# Mutating a minibinder against a DUF1844 domain-containing protein

The target is a DUF1844 domain-containing protein from unclassified Hyphomicrobiales.

Target sequence: MTENTNDKNAGWQIAVEALLIEMMLRSACSESDPQSALTSLGVLALDNIGNDEGEPKSQEKRDAVRVIGDLMRRAKEEMTALDP

Starting binder: SNPVVRAVRRLRARRESPDAAFDELLDIIDRLDEIPDPEDADDAYEAIQEYIGEDLLPRFAALFRRLR

The two are predicted to dock like this:
Amino acid sequence: MTENTNDKNAGWQIAVEALLIEMMLRSACSESDPQSALTSLGVLALDNIGNDEGEPKSQEKRDAVRVIGDLMRRAKEEMTALDP
Amino acid sequence: SNPVVRAVRRLRARRESPDAAFDELLDIIDRLDEIPDPEDADDAYEAIQEYIGEDLLPRFAALFRRLR
């Protein structure tokens, strides 16, 4: 198994996702309705994946949809914690 | 037959608020990994994408103009 390489890739992924979630939250919280703004980011991203005609096979698109879903869930949880 | 496709159809019929519908859609998206047959997984993906493009995206049109 590729333990050391996977650990470094996992670290890279964790760092990138943390930055992305922070940017998503800052963008959404600059709007008058932050919860709806955050949802719209997810909807737009998912729609763009579906409209990418030249992009890879459907398995890769399914994986991309799952990743966006996870990021959205995490961002929504953090937003709720900031404004209970 | 396809439980994810059925879940999407149920979501469309209920006409939830856009935010509530998206939250339920996230739960449906989580189920993509549970589909063992690749052809069924592709059908589920297509149903999800159709719902996003036809049902959810238009409900956020005014907000999208503000975000751009």

Everything said here about binding, structures and outcomes alike, is computed rather than measured.

## Candidate 1: Asp33Gln + Gln49Trp

In the starting design, our first reference, binder Asp33 forms a salt bridge with target Arg66. Binder Gln49 hydrogen-bonds to the backbone of target Leu46 and rests against Gly50.

The calculation disfavors the pair. Trp49 covers target Leu46, Ile49, Gly50 and Val65 without that hydrogen bond, while neutral Gln33 only grazes target Arg66. The added hydrophobic contact probably fails to repay the lost polar interactions.

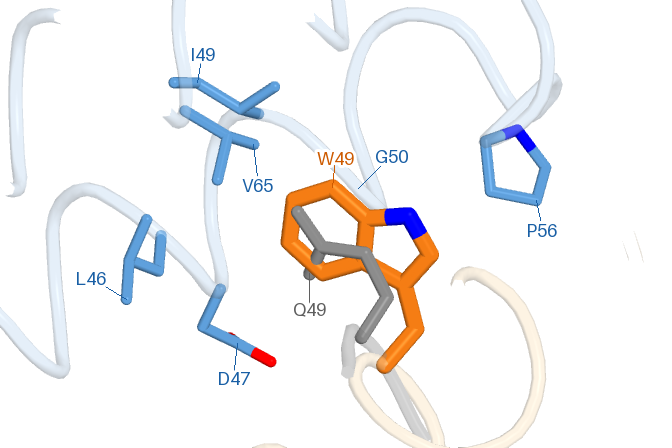
Gln49Trp near target Leu46, Ile49, Gly50 and Val65, with the old side chain gray, the new one orange and target residues blue. Dashes in these pictures mark polar contacts in a single prediction; the description keeps to bonds found in a majority of the models.

## Candidate 2: Tyr45Trp + Ile52Lys

Binder Tyr45 lies against target Lys61, Arg62 and Val65, and Ile52 against target Leu46 and Asp47.

Predicted affinity decreases sharply, and the binder cannot be placed reliably. A larger ring may not fit, or a charge may be costly beside target Leu46, but there are no contacts to check.

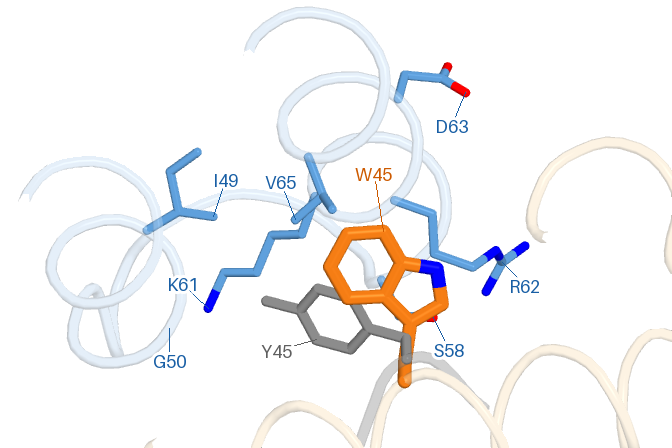
Tyr45Trp overlaid on the reference pose, near target Lys61, Arg62 and Val65.

## Candidate 3: Leu32His + Leu63Arg

Leu32, on binder helix 2, touches target Arg66, while Leu63, on helix 3, touches target Ser36.

The result is a large predicted loss. No dependable binding geometry emerges, so it is unclear which polar replacement is responsible.

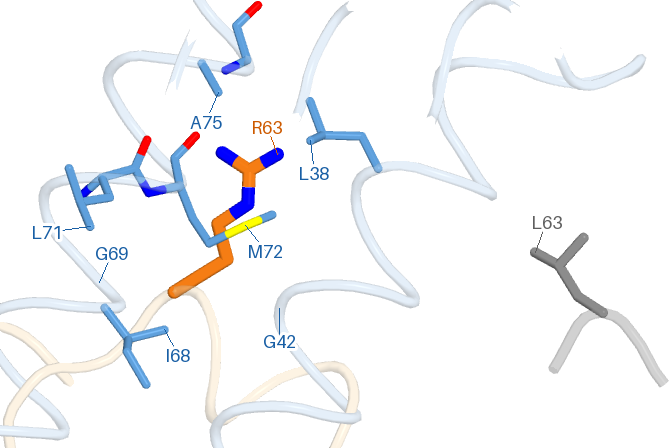
Leu63Arg overlaid on the reference pose, with target Leu38, Met72 and Lys76 among the residues drawn.

## Candidate 4: Glu16Leu + Ile52Val

Glu16 sits in a binder loop with no consistent target contact, whereas Ile52 meets target Leu46 and Asp47.

This candidate is expected to be a stronger binder and becomes the reference. Val52 keeps both partners. Elsewhere, binder Phe64 gains target Leu44, and binder Phe22 loses target Leu46. The smaller valine may let helix 3 settle differently, though the loop mutation could also contribute.

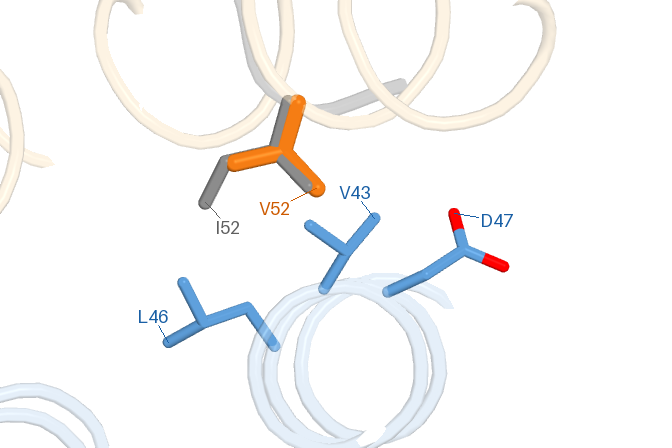
Ile52Val beside target Val43, Leu46 and Asp47.

## Candidate 5: Asp19Asn + Arg31Leu + Leu63Arg

Binder Asp19 touches target Ser36 and hydrogen-bonds to Thr39, but lies near the target's similarly charged Asp33. Binder Arg31 has no lasting contact, and Leu63 now only brushes target Ser36, Ala37 and Ser40.

Predicted affinity increases, and all three mutations carry forward. Asn19 hydrogen-bonds to target Ser36 and Thr39, while Leu31 stays off the interface. Arg63 lies along target Ser36, Ala37 and Ser40 and forms a salt bridge with Glu31. Removing repulsion and adding a charge pair could both help. Since Arg63 is tolerated here, Leu32His looks the likelier problem in candidate 3.

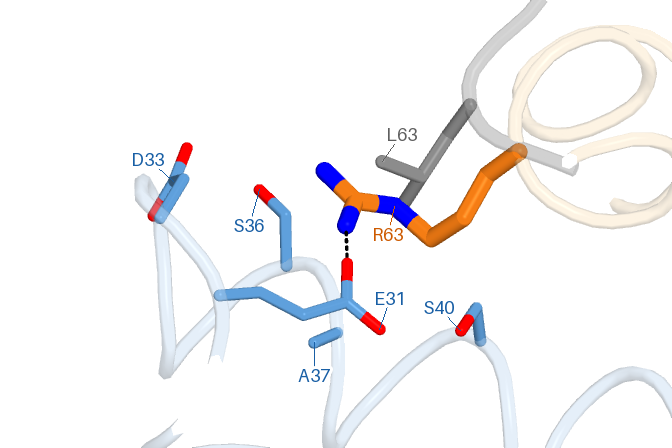
Leu63Arg with target Glu31, Asp33, Ser36, Ala37 and Ser40.

## Candidate 6: Gln49Phe + Leu56Val

Binder Gln49 still hydrogen-bonds to the backbone of target Leu46, and binder Leu56 leans on target Val43.

The calculation strongly disfavors this combination. Val56 keeps its partner, but Phe49 trades the hydrogen bond for packing against target Ile49, Gly50 and Val65. Contacts with target Arg62 and Arg66 drop away elsewhere, as they do with Trp49, suggesting that a bulky ring here disturbs neighboring packing.

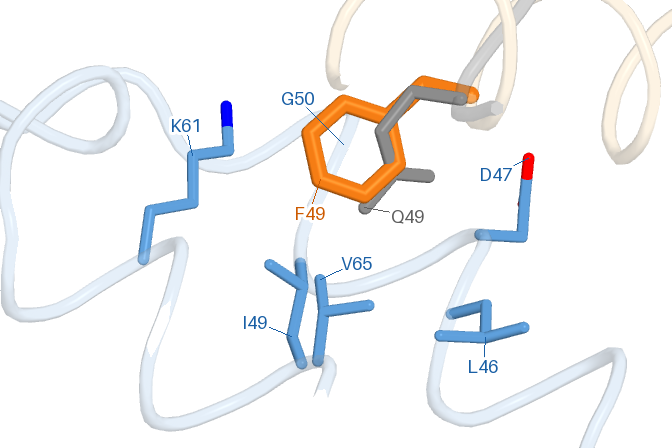
Gln49Phe near target Leu46, Ile49, Gly50 and Val65.

## Candidate 7: Asn19Tyr + Ile29Leu + Gln49Met

Binder Asn19 hydrogen-bonds to target Ser36 and Thr39, Ile29 sits against target Val65 and Arg66, and Gln49 bonds to the target backbone.

A much weaker binder is expected. Tyr19 keeps the hydrogen bond to target Ser36 but not Thr39. Leu29 retains target Val65 and makes a backbone hydrogen bond with Arg66, while Met49 simply touches target Leu46. Lost side-chain hydrogen bonds or altered branching at position 29 could be responsible.

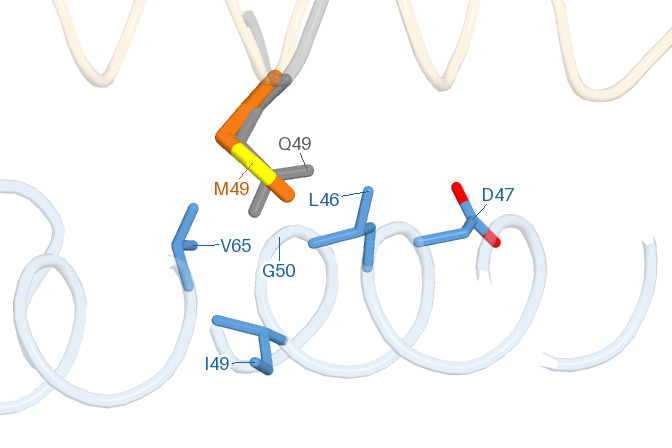
Gln49Met near target Leu46, Asp47 and Gly50.

## Candidate 8: Gln49Met + Leu57Tyr + Arg63Pro

On binder helix 3, Gln49 engages target Leu46 and Gly50, Leu57 touches target Val43 and Asp47, and Arg63 pairs with target Glu31.

Predicted affinity is about unchanged, so the reference stays. Met49 contacts target Leu46 and Ile49, Tyr57 adds target Leu44, and Pro63 loses steady contact. New packing may offset the losses, and neither the Gln49 hydrogen bond nor the Arg63 salt bridge appears indispensable.

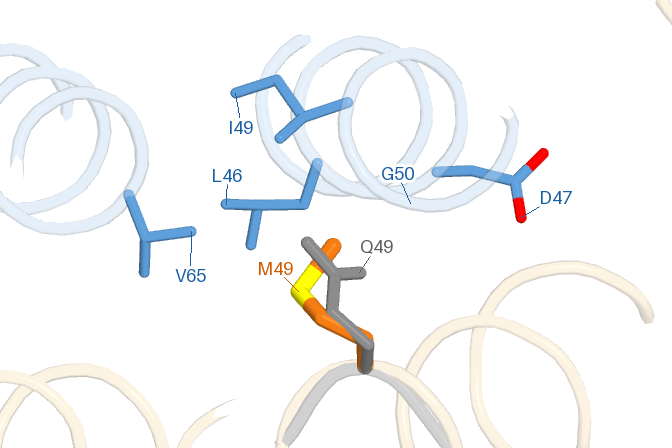
Gln49Met with target Leu46, Ile49 and Val65.

## Candidate 9: Arg63Glu + Phe64Ile

Binder Arg63 holds its salt bridge to target Glu31, while neighboring Phe64 covers target Ser40, Val43 and Leu44.

The pair gives a predicted gain and becomes the reference. Glu63 touches target Ser36 but loses the bridge and approaches the target's negative Asp33, which hardly explains a gain. Ile64 keeps only target Leu44, and binder Leu67 now reaches target Leu41. Perhaps less bulk at position 64 lets the end of the helix fit better.

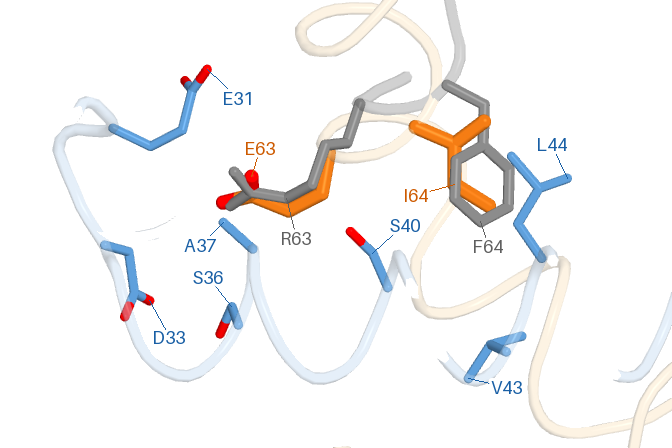
Arg63Glu + Phe64Ile near target Glu31, Asp33, Ser36 and Leu44.

## Candidate 10: Asp30Gln + Glu63Lys

Binder Asp30 forms a salt bridge with target Arg73 but sits near Asp70. Binder Glu63 likewise has an acidic neighbor, target Asp33.

Predicted affinity decreases. Both repulsions disappear and Lys63 still touches target Ser36, but Gln30 scarcely reaches target Arg73. Binder Leu32 and Ile64 also lose target Arg66 and Leu44, respectively. The salt bridge is plausibly worth more than the relief from repulsion.

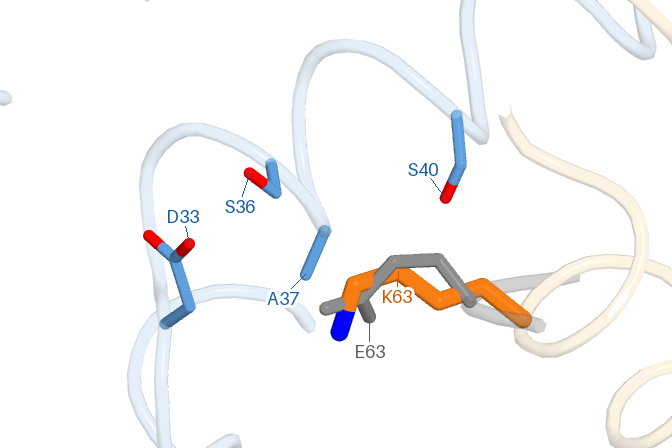
Glu63Lys beside target Asp33, Ser36, Ala37 and Ser40.

## Candidate 11: Ala44Gly + Leu57Met + Ala62Asp

Neither binder alanine contacts the target consistently, while Leu57 lies on target Val43 and Asp47.

The calculation shows no real preference, and the reference is kept. Met57 adds target Leu44, as Tyr57 does, suggesting some room at this position. Gly44 and Asp62 stay off the interface, and binder Leu32 shifts from target Val65 and Arg66 to Arg62.

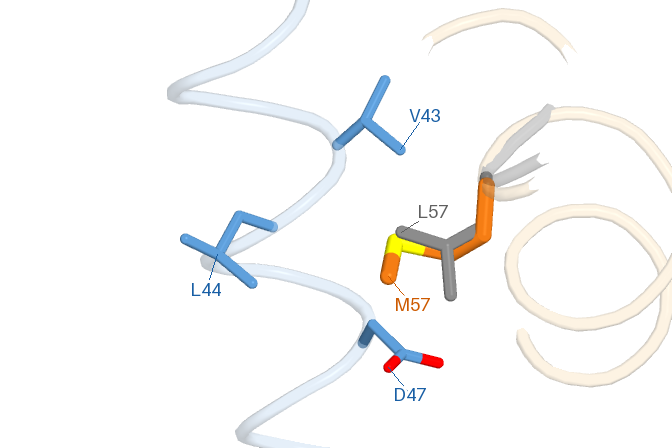
Leu57Met with target Val43, Leu44 and Asp47.

## Candidate 12: Ile29Trp + Asp33Ala + Leu67Val

Binder Ile29 meets target Val65 and Arg66, binder Asp33 pairs with that arginine, and Leu67 touches target Glu31 and Leu41.

A large predicted loss follows. Trp29 reaches target Leu46, Val65 and Gly69 and hydrogen-bonds to the Val65 backbone. However, Ala33 cannot form a salt bridge, the shorter Val67 loses its partners, and binder Asp27 no longer pairs with target Arg73. The indole may displace helix 2, compounding the effect of the shortened side chains.

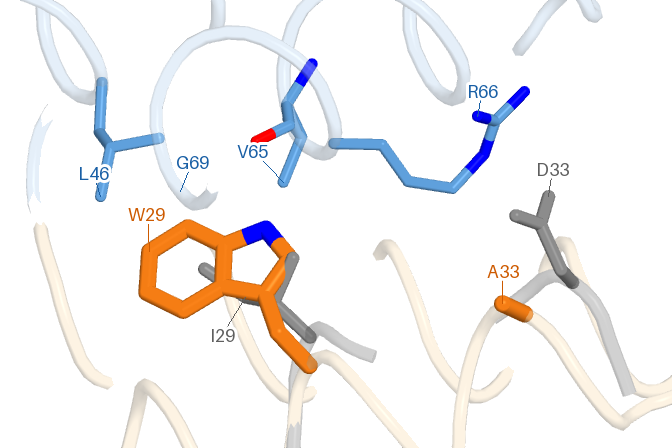
Ile29Trp + Asp33Ala near target Leu46, Val65, Arg66 and Gly69.

## Candidate 13: Asn19Ser + Leu57Phe

Binder Asn19 supplies hydrogen bonds to target Ser36 and Thr39, and Leu57 contacts target Val43 and Asp47.

This candidate is heavily disfavored by the calculation, with no trustworthy placement on the target. Because position 57 accepts tyrosine and methionine in other combinations, the short reach of serine is a tentative suspect.

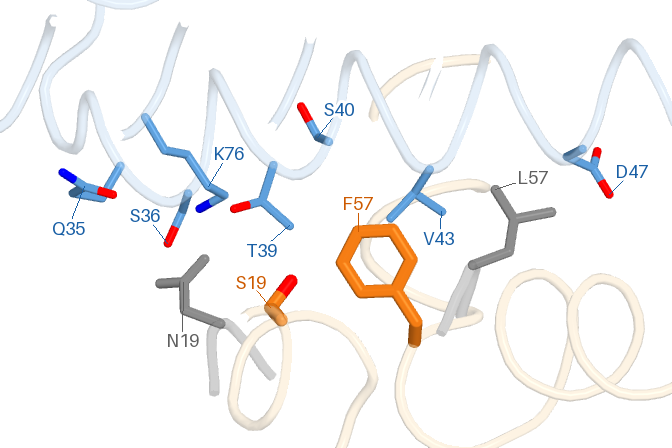
Asn19Ser + Leu57Phe overlaid on the reference pose, near target Ser36, Thr39, Val43 and Asp47.

## Candidate 14: Glu63Asp + Arg66Ala

Binder Glu63 touches target Ser36 close to Asp33, and the binder's own Arg66 just skims target Glu31.

Predicted affinity hardly moves, and neither mutation is kept. Asp63 retains target Ser36, and Ala66 remains marginal, so both positions seem to contribute little.

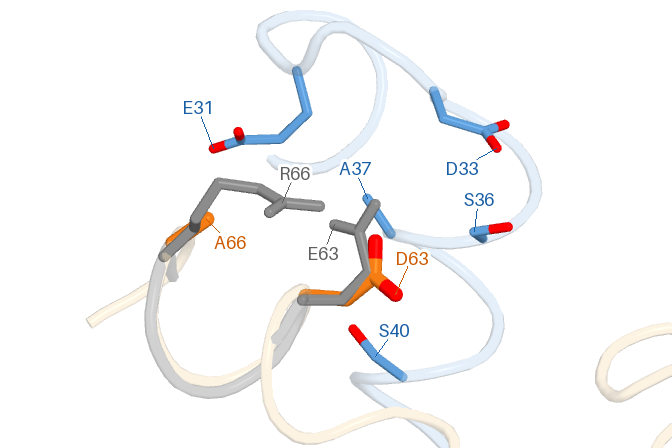
Glu63Asp + Arg66Ala near target Glu31, Asp33 and Ser36.

## Candidate 15: Val52His + Ile64Leu

Binder Val52 rests on target Leu46 and Asp47, and Ile64 on target Leu44.

The pair is expected to make a far weaker binder. His52 adds a hydrogen bond to the backbone of target Val43, and Leu64 adds target Ser40. Yet binder Gln49, Leu56 and Phe60 lose target Gly50, Val43 and Ser40, respectively. Together with the Lys52 result, this suggests that a larger polar residue here unseats helix 3.

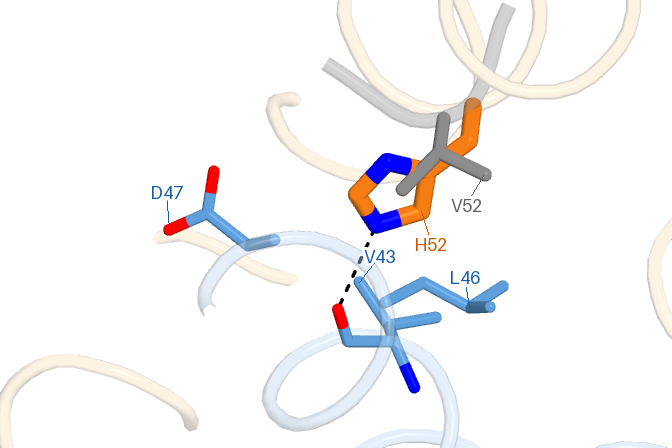
Val52His beside target Val43, Leu46 and Asp47.

## Candidate 16: Ala41Asp + Asp42Gln + Ile64Arg

Binder Ala41 touches target Arg62, binder Asp42 forms a salt bridge with it, and Ile64 contacts target Leu44.

Predicted affinity decreases steeply. Asp41 takes over the bridge, Gln42 only grazes target Ser58, and Arg64 still touches target Leu44. Binder Tyr45 loses target Arg62, among other packing changes. Moving the bridge may disrupt that patch, and arginine is probably a poor partner for leucine.

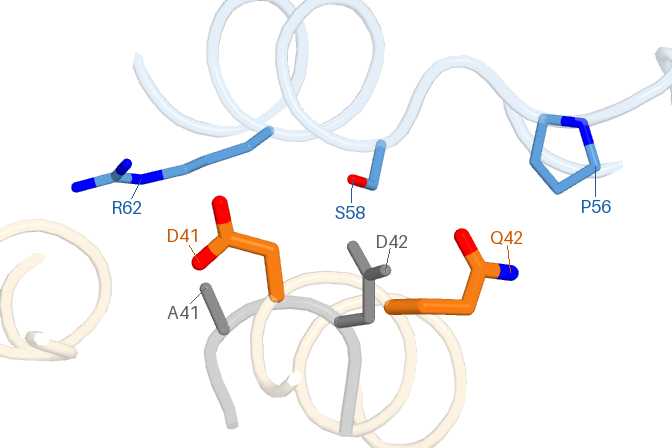
Ala41Asp + Asp42Gln near target Pro56, Ser58 and Arg62.

## The final design and what the target wants

Candidate 9 is the best overall, a large predicted gain over the start. It carries Glu16Leu + Asp19Asn + Arg31Leu + Ile52Val + Leu63Glu + Phe64Ile.

Final binder: SNPVVRAVRRLRARRLSPNAAFDELLDIIDLLDEIPDPEDADDAYEAIQEYVGEDLLPRFAAEIRRLR

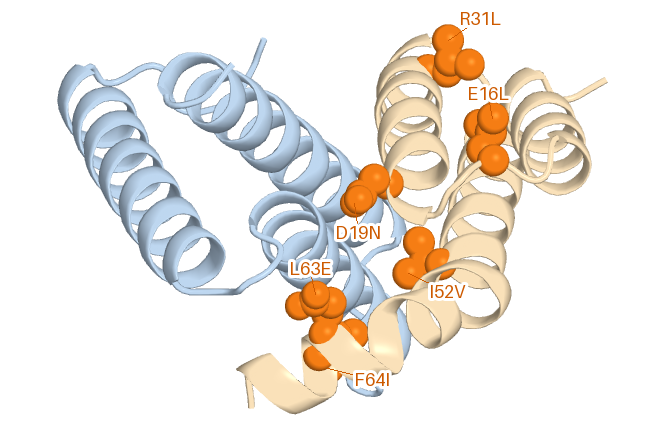
The final complex, with the target pale blue, the binder pale orange and side chains that differ from the start as orange spheres.

The predictions favor a hydrophobic face spanning binder helices 2 and 3. Phe22, Leu26, Ile29, Tyr45, Val52, Leu56, Leu57 and Phe60 cover the surface around target Val43, Leu46, Val65 and Met72, although Phe22, Leu26 and Phe60 are never varied. Compact aliphatic side chains suit binder positions 52 and 64, and Leu67 extends the face to target Leu41.

Around that face, the favored designs keep acids opposite the target's basic residues: binder Asp23 with Lys76, Asp27 and Asp30 with Arg73, Asp33 with Arg66, and Asp42 with Arg62. Neutral amides suit binder positions 19 and 49, while position 63 is permissive.

The calculation tends to disfavor removing those acids, placing aromatics at binder positions 29 or 49, or putting larger polar residues at 52. Every candidate combines mutations, so these single-position preferences remain inferences.